The site on this target, the PTS sugar transporter subunit IIB from Lapidilactobacillus, posed a problem of mixed chemistry. A binder had to accommodate a glycine-rich loop that offered little besides backbone, a helix with both polar and hydrophobic side chains, and strands bearing acidic and aromatic residues. Every structure and binding outcome described here was computed, not measured.

Target sequence: MLAFICCAGGATSSLFCSHIAQAADPEEIHFDDLKTLLDHYDDLSRRYPILIGYGSEQLVDWRRVNTMFRPYVDHVFVCPQVRYRTPVLRQTLAPVGIPVDDLDMRMFGTMNGELALRTIIHDLHPRSAAAKQTMTPHGLEQ

Starting sequence of the 91-residue helical minibinder: NNETPKDIVKKIKELIKKIKNEEGNLLSILAKLAKLVIKLKKKGASEEDKKEILKDLDDVIEAVEKREDEEEMHQVAIELKVIKKELEKPQ

Backbone model:
């Protein structure tokens, strides 16, 4: 399963993830920026039950929905500084069945990595194989 | 890797300078800066090195805050302040 934690530029979400990583079992959960995770997805998804990627909310864009998100991302969590973007992100990802939720403001403000980890693990669920299927020139191969 | 704390400090100062001079993609540079700050905290930095970085961060935050009417600069200011606060925390 892959969760994406997003902020404006990726700096804030990477710092937040560093606090989550302190509470995580390093054999169960792997952290990196989203692009690096996706570049190594086949290997990482075999080795780790949970992947947590961080980066810019600007990655959630109609141009990337079918290439970066549909095949890989199971849930998006939004940092409080950009929560005004959550309705647009949710609308953009709704067609591919990816839920988008705000991170709790108090949890984020205190960098409570343990509570964040429990929240993410509780909410994170695998999407169906059909939901992950990318449209191709043969796009009705169901 | 084999990077010393001094090597990491030098890279941090170079990135802060690039942000101040607007040399490249600022949000991308901020993401690299955050990773270096995390790395520096793990390796341990002298209090003098932390003061140097915090001084440079304060300078660039001030410059960026003068342009916060631009959405990108507003977000750059927010992320710089989060990085500053992280560096100010004890180890």
């Amino acid at each position: 399963m892959l969760a994406f934690i997003c902020c404006a530029g990726g700096a804030t979400s990477s710092l937040f993830c560093s606090h989550i990583a302190q509470a995580a079992d390093p054999e169960e959960i792997h952290f990196d920026d989203l692009k690096t995770l996706l570049d190594h997805y086949d290997d990482l998804s075999r080795r780790y039950p949970i992947l947590i990627g961080y980066g810019s909310e600007q990655l959630v864009d109609w141009r990337r929905v079918n290439t970066m998100f549909r095949p890989y991302v199971d849930h998006v969590f939004v940092c409080p500084q950009v929560r005004y973007r959550t309705p647009v992100l949710r609308q953009t990802l709704a067609p591919v069945g990816i839920p988008v939720d705000d991170l709790d403001m108090r949890m984020f403000g205190t960098m409570n990595g343990e509570l964040a980890l429990r929240t993410i693990i509780h909410d994170l669920h695998p999407r169906s194989a059909a939901a992950k299927q990318t449209m191709t020139p043969h796009g009705l191969e169901q | 890797n084999n990077e010393t704390p001094k090597d990491i400090v030098k890279k941090i100062k170079e990135l802060i300078k690039k942000i101040k001079n607007e040399e490249g993609n600022l949000l991308s540079i901020l993401a690299k800066l955050a990773k270096l700050v995390i790395k520096l905290k793990k390796k341990g930095a002298s209090e003098e090195d932390k003061k140097e970085i915090l001084k440079d961060l304060d300078d660039v935050i001030e410059a960026v805050e003068k342009r916060e009417d631009e959405e990108e600069m507003h977000q750059v200011a927010i992320e710089l302040k989060v990085i500053k606060k992280e560096l100010e925390k004890p180890q």

Each design was compared with the baseline, the best design up to that point. All mutations were in the binder.

The first design introduced I83V in helix 4 of the starting binder, which had no reliable placement on the target. Following this mutation, predicted binding improved, and the design became the baseline. Val83 only grazed target Ala11 and Leu15, so the smaller side chain may have helped by letting the helix settle closer.

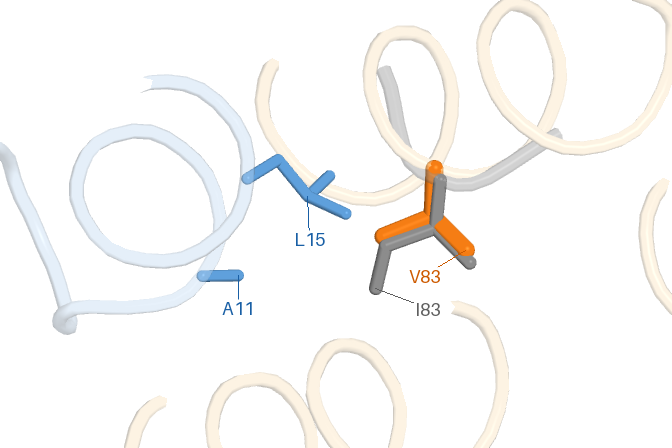
I83V beside target Ala11 and Leu15, with the old side chain gray, the new one orange and target residues blue. Only one of the repeated predictions is pictured each time, with dashes for its possible hydrogen bonds; the text goes by what most predictions agree on, which may be fewer bonds.

I38L altered a helix 2 residue that packed against target Leu15 and Ser18. For this variant, predicted affinity fell, and the baseline was kept. The model no longer placed the binder with confidence. Because leucine and isoleucine are isomers, shape probably mattered more than hydrophobicity.

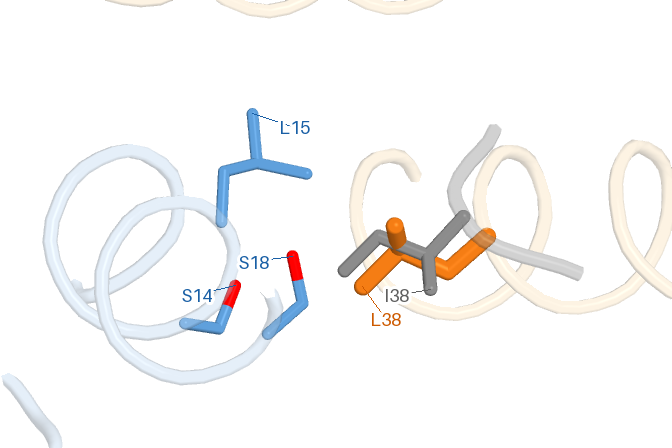
I38L with target Ser14, Leu15 and Ser18.

S28K and I38Y together replaced Ser28, which had no stable target contact, and the same Ile38. The pair appeared to impair modelled binding severely and was discarded. No dependable binding mode remained, and the loss could not be assigned to either mutation.

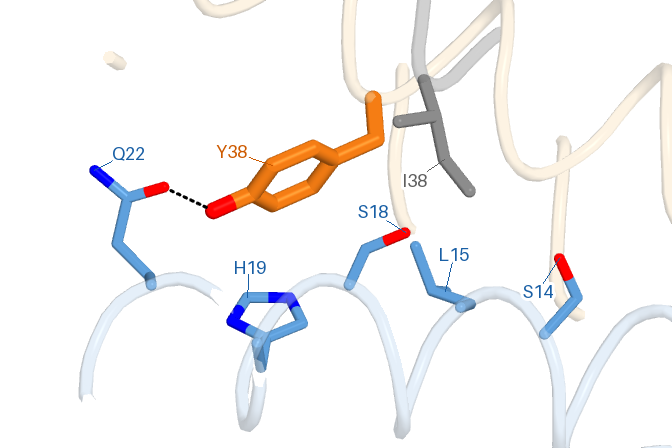
I38Y with target Leu15, Ser18, His19 and Gln22.

A31K and E79K changed Ala31, which lay against target Gly10, and Glu79 of helix 4. Glu79 packed against target Ala11 and hydrogen-bonded to Thr12 and to the backbone of Gly9 and Thr12. Carrying both, the binder was predicted to attach far less firmly, and they were dropped. Its placement became uncertain, plausibly through crowding at position 31, charge reversal beside the loop, or both.

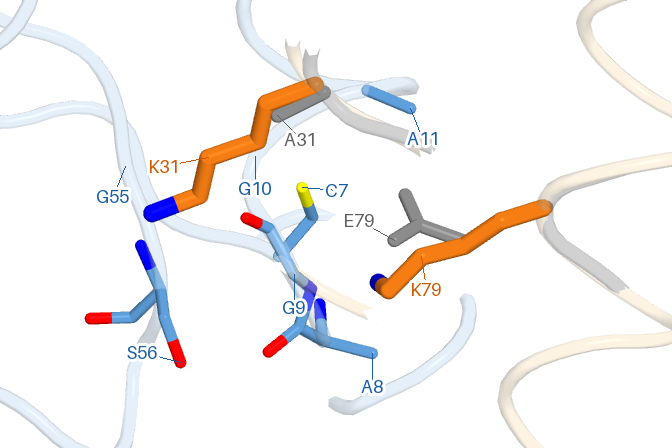
E79K and A31K laid onto the earlier pose, near target residues Cys7 to Ala11.

L30V and E79F replaced Leu30, which brushed target Ala11, and the loop-binding Glu79. Following these mutations, predicted binding was much worse, and the baseline stood. No reliable complex emerged. Phenylalanine cannot make the glutamate's hydrogen bonds, although Val30 may also have contributed.

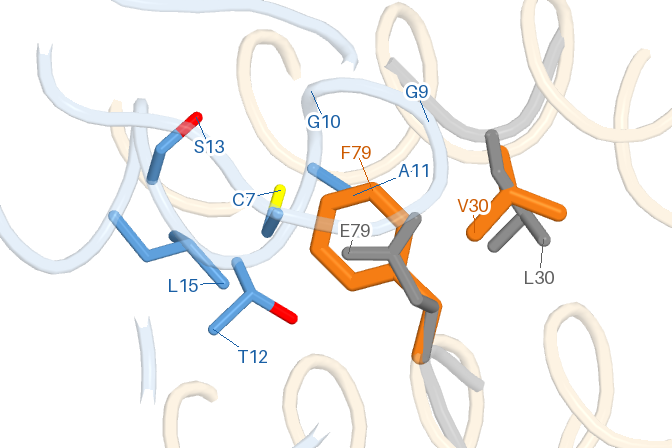
E79F and L30V laid onto the earlier pose, near target residues Gly9 to Ser13.

L27D and A34H altered two nonpolar contacts, Leu27 against target Ala8 and Gly9, and Ala34 against target Ala11 and Leu15. For this variant, computed affinity fell sharply, and it was rejected. The binder lost its defined position, perhaps because a charge and a bulky polar ring both suited these surfaces poorly.

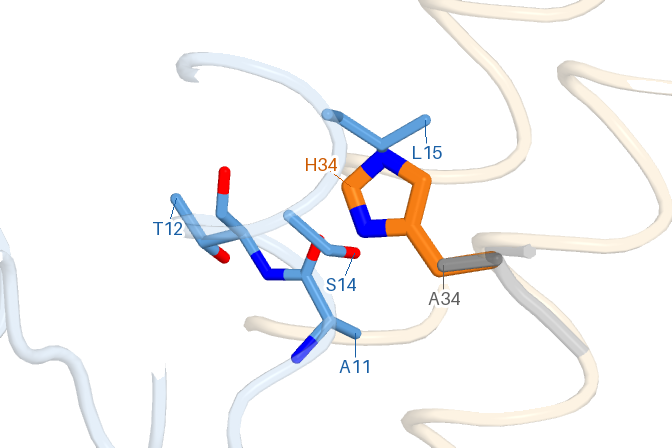
A34H laid onto the earlier pose, with target Ala11, Thr12, Ser14 and Leu15.

L30I and I38Y changed Leu30, at the edge of target Ala11, and Ile38, against target Leu15 and Ser18. The pair appeared to improve modelled binding and became the baseline. Ile30 still only brushed Ala11, while Tyr38 lay along target Ser18, His19 and Gln22 in a shifted pose. Binder Ala31 gained a backbone hydrogen bond to target Ser14, and binder Glu79 packed against target Gly9 and bonded to the Gly10 backbone. Binder Leu27, Lys35 and Glu71 lost contacts with target Ala8, Asp33 and Tyr84, respectively. The ring's reach may have helped, but its earlier result alongside S28K suggested a dependence on context.

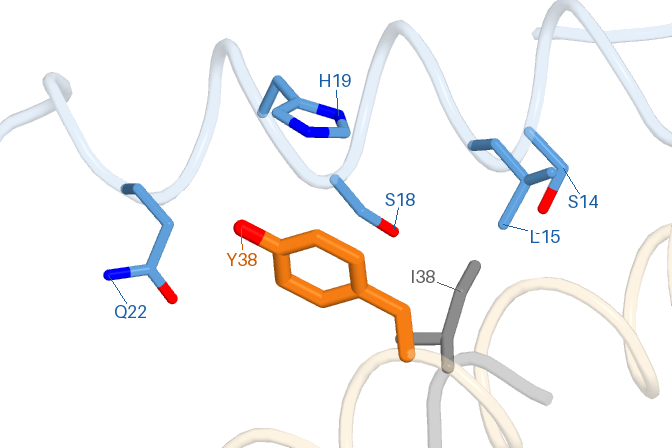
I38Y with target Ser14, Leu15, Ser18, His19 and Gln22.

K32P and Y38M replaced that tyrosine and Lys32, which formed a salt bridge with target Asp33 and a hydrogen bond with Thr36. Carrying both, the binder was expected to attach much less firmly, so neither was kept. The pose became unreliable. Proline could have distorted helix 2, and methionine lacked the ring's flat packing surface.

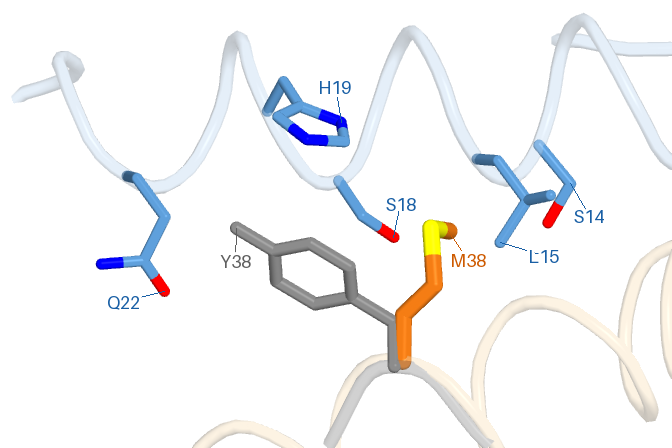
Y38M laid onto the earlier pose, with target Ser18, His19 and Gln22.

S28Y and A31H changed Ser28, which grazed target Asp33, and Ala31, which packed against target Gly10 and Tyr54 and bonded to Ser14. Following these mutations, predicted binding was far worse, and the baseline was retained. Tyr28 found no stable partner, and His31 kept the packing but lost the hydrogen bond. Binder Tyr38 moved from target Gln22 toward Leu15, and binder Val82 left target Ala11. The added bulk may have pushed the binder out of register.

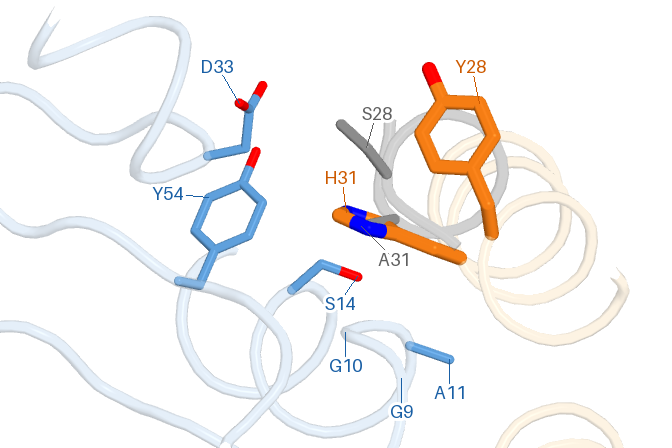
A31H and S28Y with target Gly10, Ser14, Asp33 and Tyr54.

Q75D altered a helix 4 residue in light contact with target Ala8 and Gly9. For this variant, predicted affinity fell steeply, and it was set aside. No confident placement survived. So slight a contact did not explain the loss, though another negative charge near binder Glu79 may have been unfavorable.

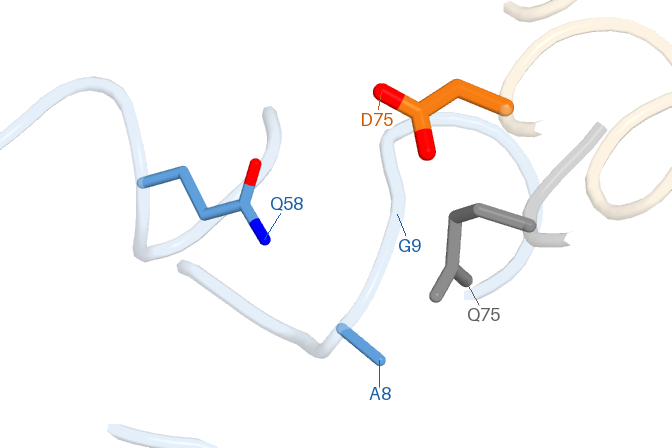
Q75D with target Ala8, Gly9 and Gln58.

S28K and K32Q changed Ser28, at the fringe of target Asp33, and Lys32, which engaged target Asp33 and Thr36. The pair appeared to improve modelled binding and was adopted as the baseline. Lys28 took over the salt bridge to Asp33, and Gln32 hydrogen-bonded to target Asp32 and Tyr54. Binder Lys35 gained packing against target Phe31, while binder Leu27 and Tyr38 loosened from target Gly9 and Gln22. Moving the charge by one helical turn may have let both positions find partners, whereas the earlier S28K design had left two lysines to compete.

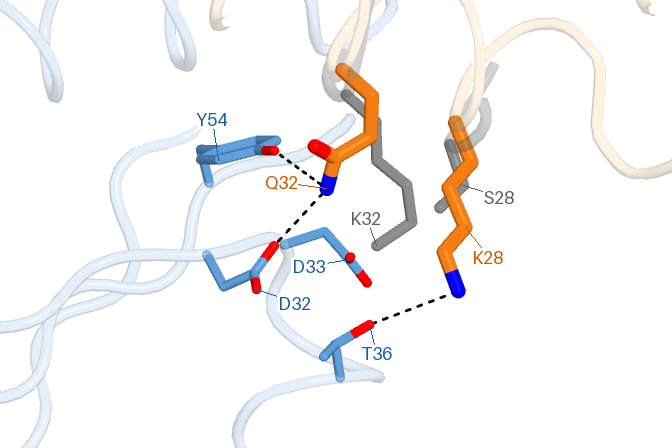
K32Q and S28K with target Asp32, Asp33, Thr36 and Tyr54.

E79K was then made alone, replacing a glutamate that packed against target Gly9 and Ala11 and bonded to the backbone of Gly10 and Ala11. Carrying it, the binder was predicted to attach far less firmly, and the baseline was unchanged. The model could not settle on a pose. This isolated the importance of position 79, where the carboxylate probably accepted hydrogen bonds from backbone NH groups, as lysine cannot.

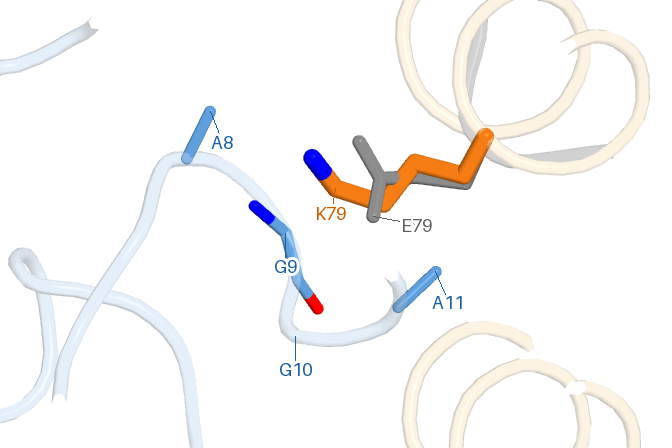
E79K laid onto the earlier pose, with target Ala8, Gly9, Gly10 and Ala11.

A31E and A34V enlarged Ala31, which met target Gly10, Ser14 and Tyr54, and Ala34, which met target Ala11 and Leu15. Following these mutations, computed binding was much worse, and both were discarded. No dependable complex formed, suggesting that this face of helix 2 had little spare room.

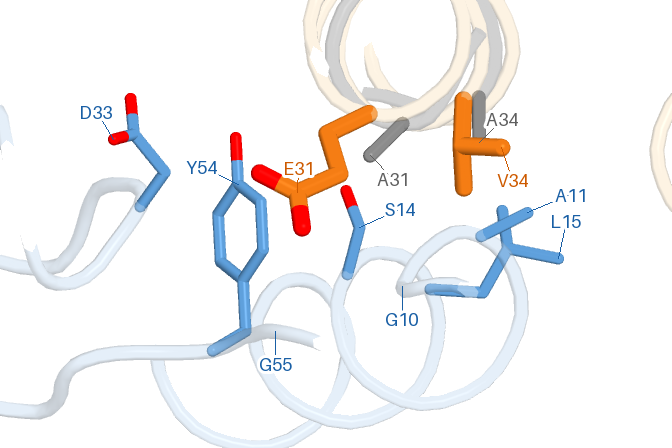
A31E and A34V laid onto the earlier pose, with target Gly10, Ala11, Leu15 and Tyr54.

Q32R and K35Q replaced Gln32, which bonded to target Asp32 and Tyr54, and Lys35, which packed against target Phe31 and bonded to its backbone. For this variant, predicted affinity fell, and the baseline held. Arg32 made no lasting contact despite the nearby acids. Gln35 packed against and bonded to target Tyr54, and binder Glu79 gained a bond to the target Gly9 backbone. These gains apparently did not offset the lost strand contacts.

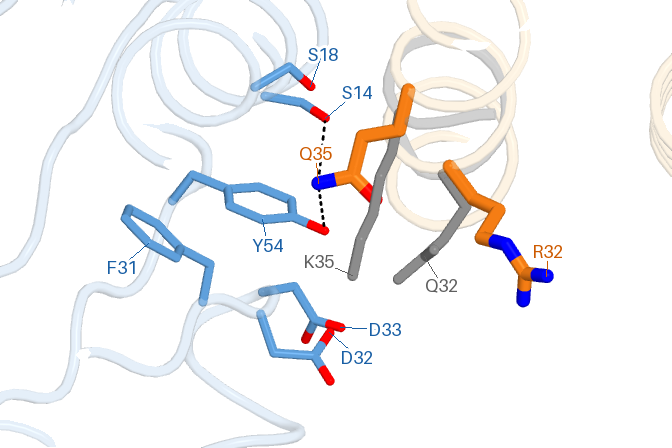
K35Q and Q32R with target Phe31, Asp32, Asp33 and Tyr54.

A31Y and E79T changed Ala31, against target Gly10 and Tyr54, and Glu79, on the target loop. The pair appeared to impair modelled binding and was not kept. The pose shifted, with Tyr31 packing against target Cys17, Ser18, Ala21, Phe31 and Tyr54, and Thr79 against target Ala11 and Leu15. Binder Asn25 and Leu27 gained contacts, but binder Lys28 left target Asp33 and binder Ala34 left target Ala11. The broader packing seemingly could not replace the salt bridge and loop hydrogen bonds.

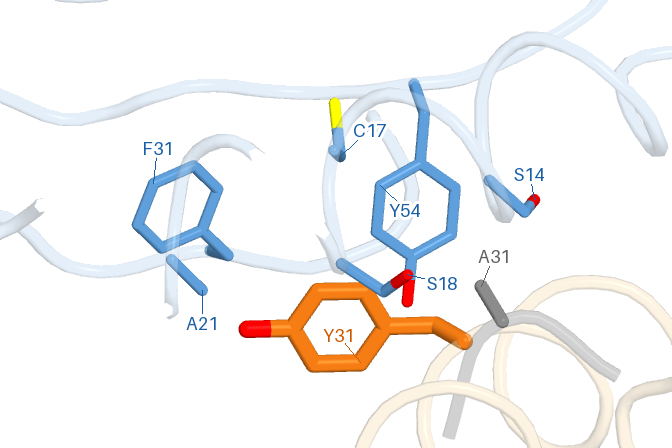
A31Y with target Cys17, Ser18, Ala21, Phe31 and Tyr54, the old binder laid onto the new pose.

D59K reversed the charge of a helix 3 residue with no stable target contact. Carrying it, the binder was expected to attach about as firmly, and the baseline was retained. Lys59 also made no lasting contact, consistent with a position outside the interface.

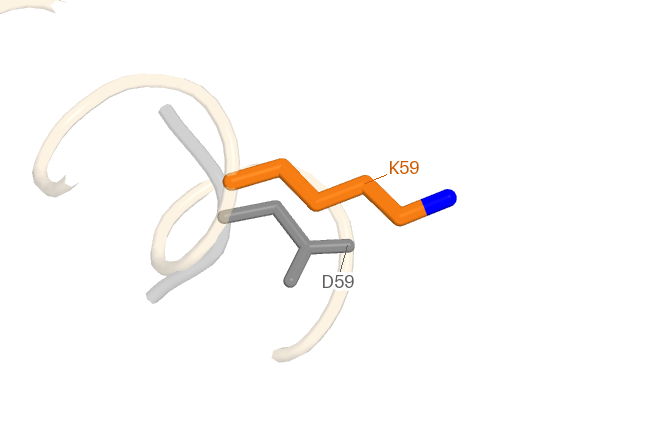
D59K, with no target residue close enough to be drawn.

L27S and K42Y replaced Leu27, which grazed target Gly9, and Lys42, which packed against target Gln22. Following these mutations, predicted binding was worse, and they were dropped. Ser27 still grazed Gly9, Tyr42 packed against and hydrogen-bonded to Gln22, and binder Tyr38 regained Gln22. The contacts did not clearly explain the decline, although binder Val82 lost target Ala11.

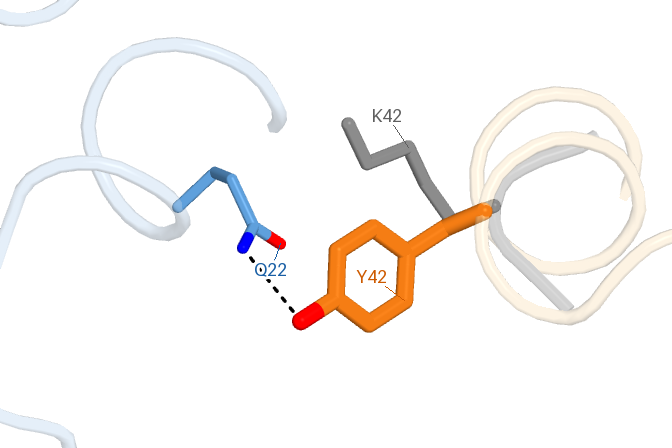
K42Y with target Gln22.

K42R and E79P changed Lys42, beside target Gln22, and Glu79, on the target loop. For this variant, computed affinity fell sharply, and it was rejected. The placement became unreliable. Proline would remove the loop hydrogen bonds and could bend helix 4, but the effect of Arg42 was not separated.

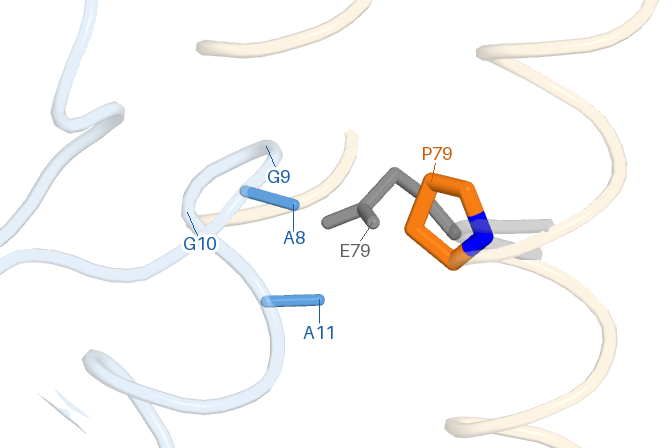
E79P laid onto the earlier pose, with target Ala8, Gly9, Gly10 and Ala11.

K35L and E79Q replaced Lys35, which engaged target Phe31, and the loop-bound Glu79. The pair appeared to impair modelled binding severely, leaving the baseline in place. No confident pose remained. Glutamine keeps the shape of glutamate, so the lost charge may have mattered, but Leu35 also gave up a hydrogen bond.

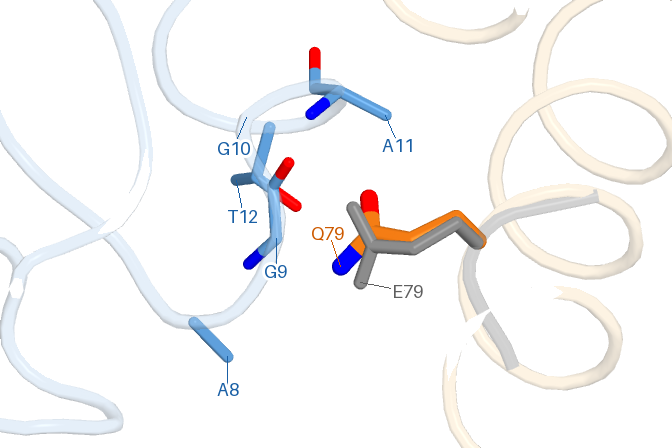
E79Q laid onto the earlier pose, with target residues Ala8 to Thr12.

The best design overall carried S28K, L30I, K32Q, I38Y and I83V. It was predicted to bind far better than the starting design, with a confidently modelled interface.

Final sequence: NNETPKDIVKKIKELIKKIKNEEGNLLKIIAQLAKLVYKLKKKGASEEDKKEILKDLDDVIEAVEKREDEEEMHQVAIELKVVKKELEKPQ

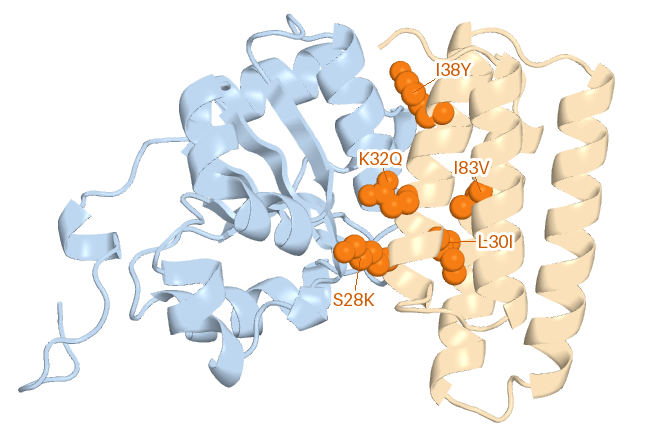
The final complex, with the target pale blue, the binder pale orange and side chains that differ from the start as orange spheres.

The predictions favored a binder that met this target with helices 2 and 4. In helix 4, they favored glutamate at position 79, bonded to the backbone of target Gly10 and Ala11. Every design that replaced it scored lower in predicted binding, though only lysine was tested alone. Binder Val82 and Glu86 packed against target Ala11 and Leu15, and valine was preferred to isoleucine at position 83.

In helix 2, the predictions favored alanine at positions 31 and 34, close against the target loop and the adjoining helix. They also favored Lys28 paired with target Asp33, a neutral Gln32 bonded to target Asp32 and Tyr54, and Lys35 against target Phe31. Tyr38, introduced with Ile30, covered target Ser18 and His19, and Lys42 reached target Gln22. Most of these preferences came from paired mutations and were therefore less certain. The changes to avoid, on the computed evidence, were removing the carboxylate at 79, placing aspartate at 75, enlarging 31 or 34, putting positive charges at both 28 and 32, and introducing proline into either contact helix.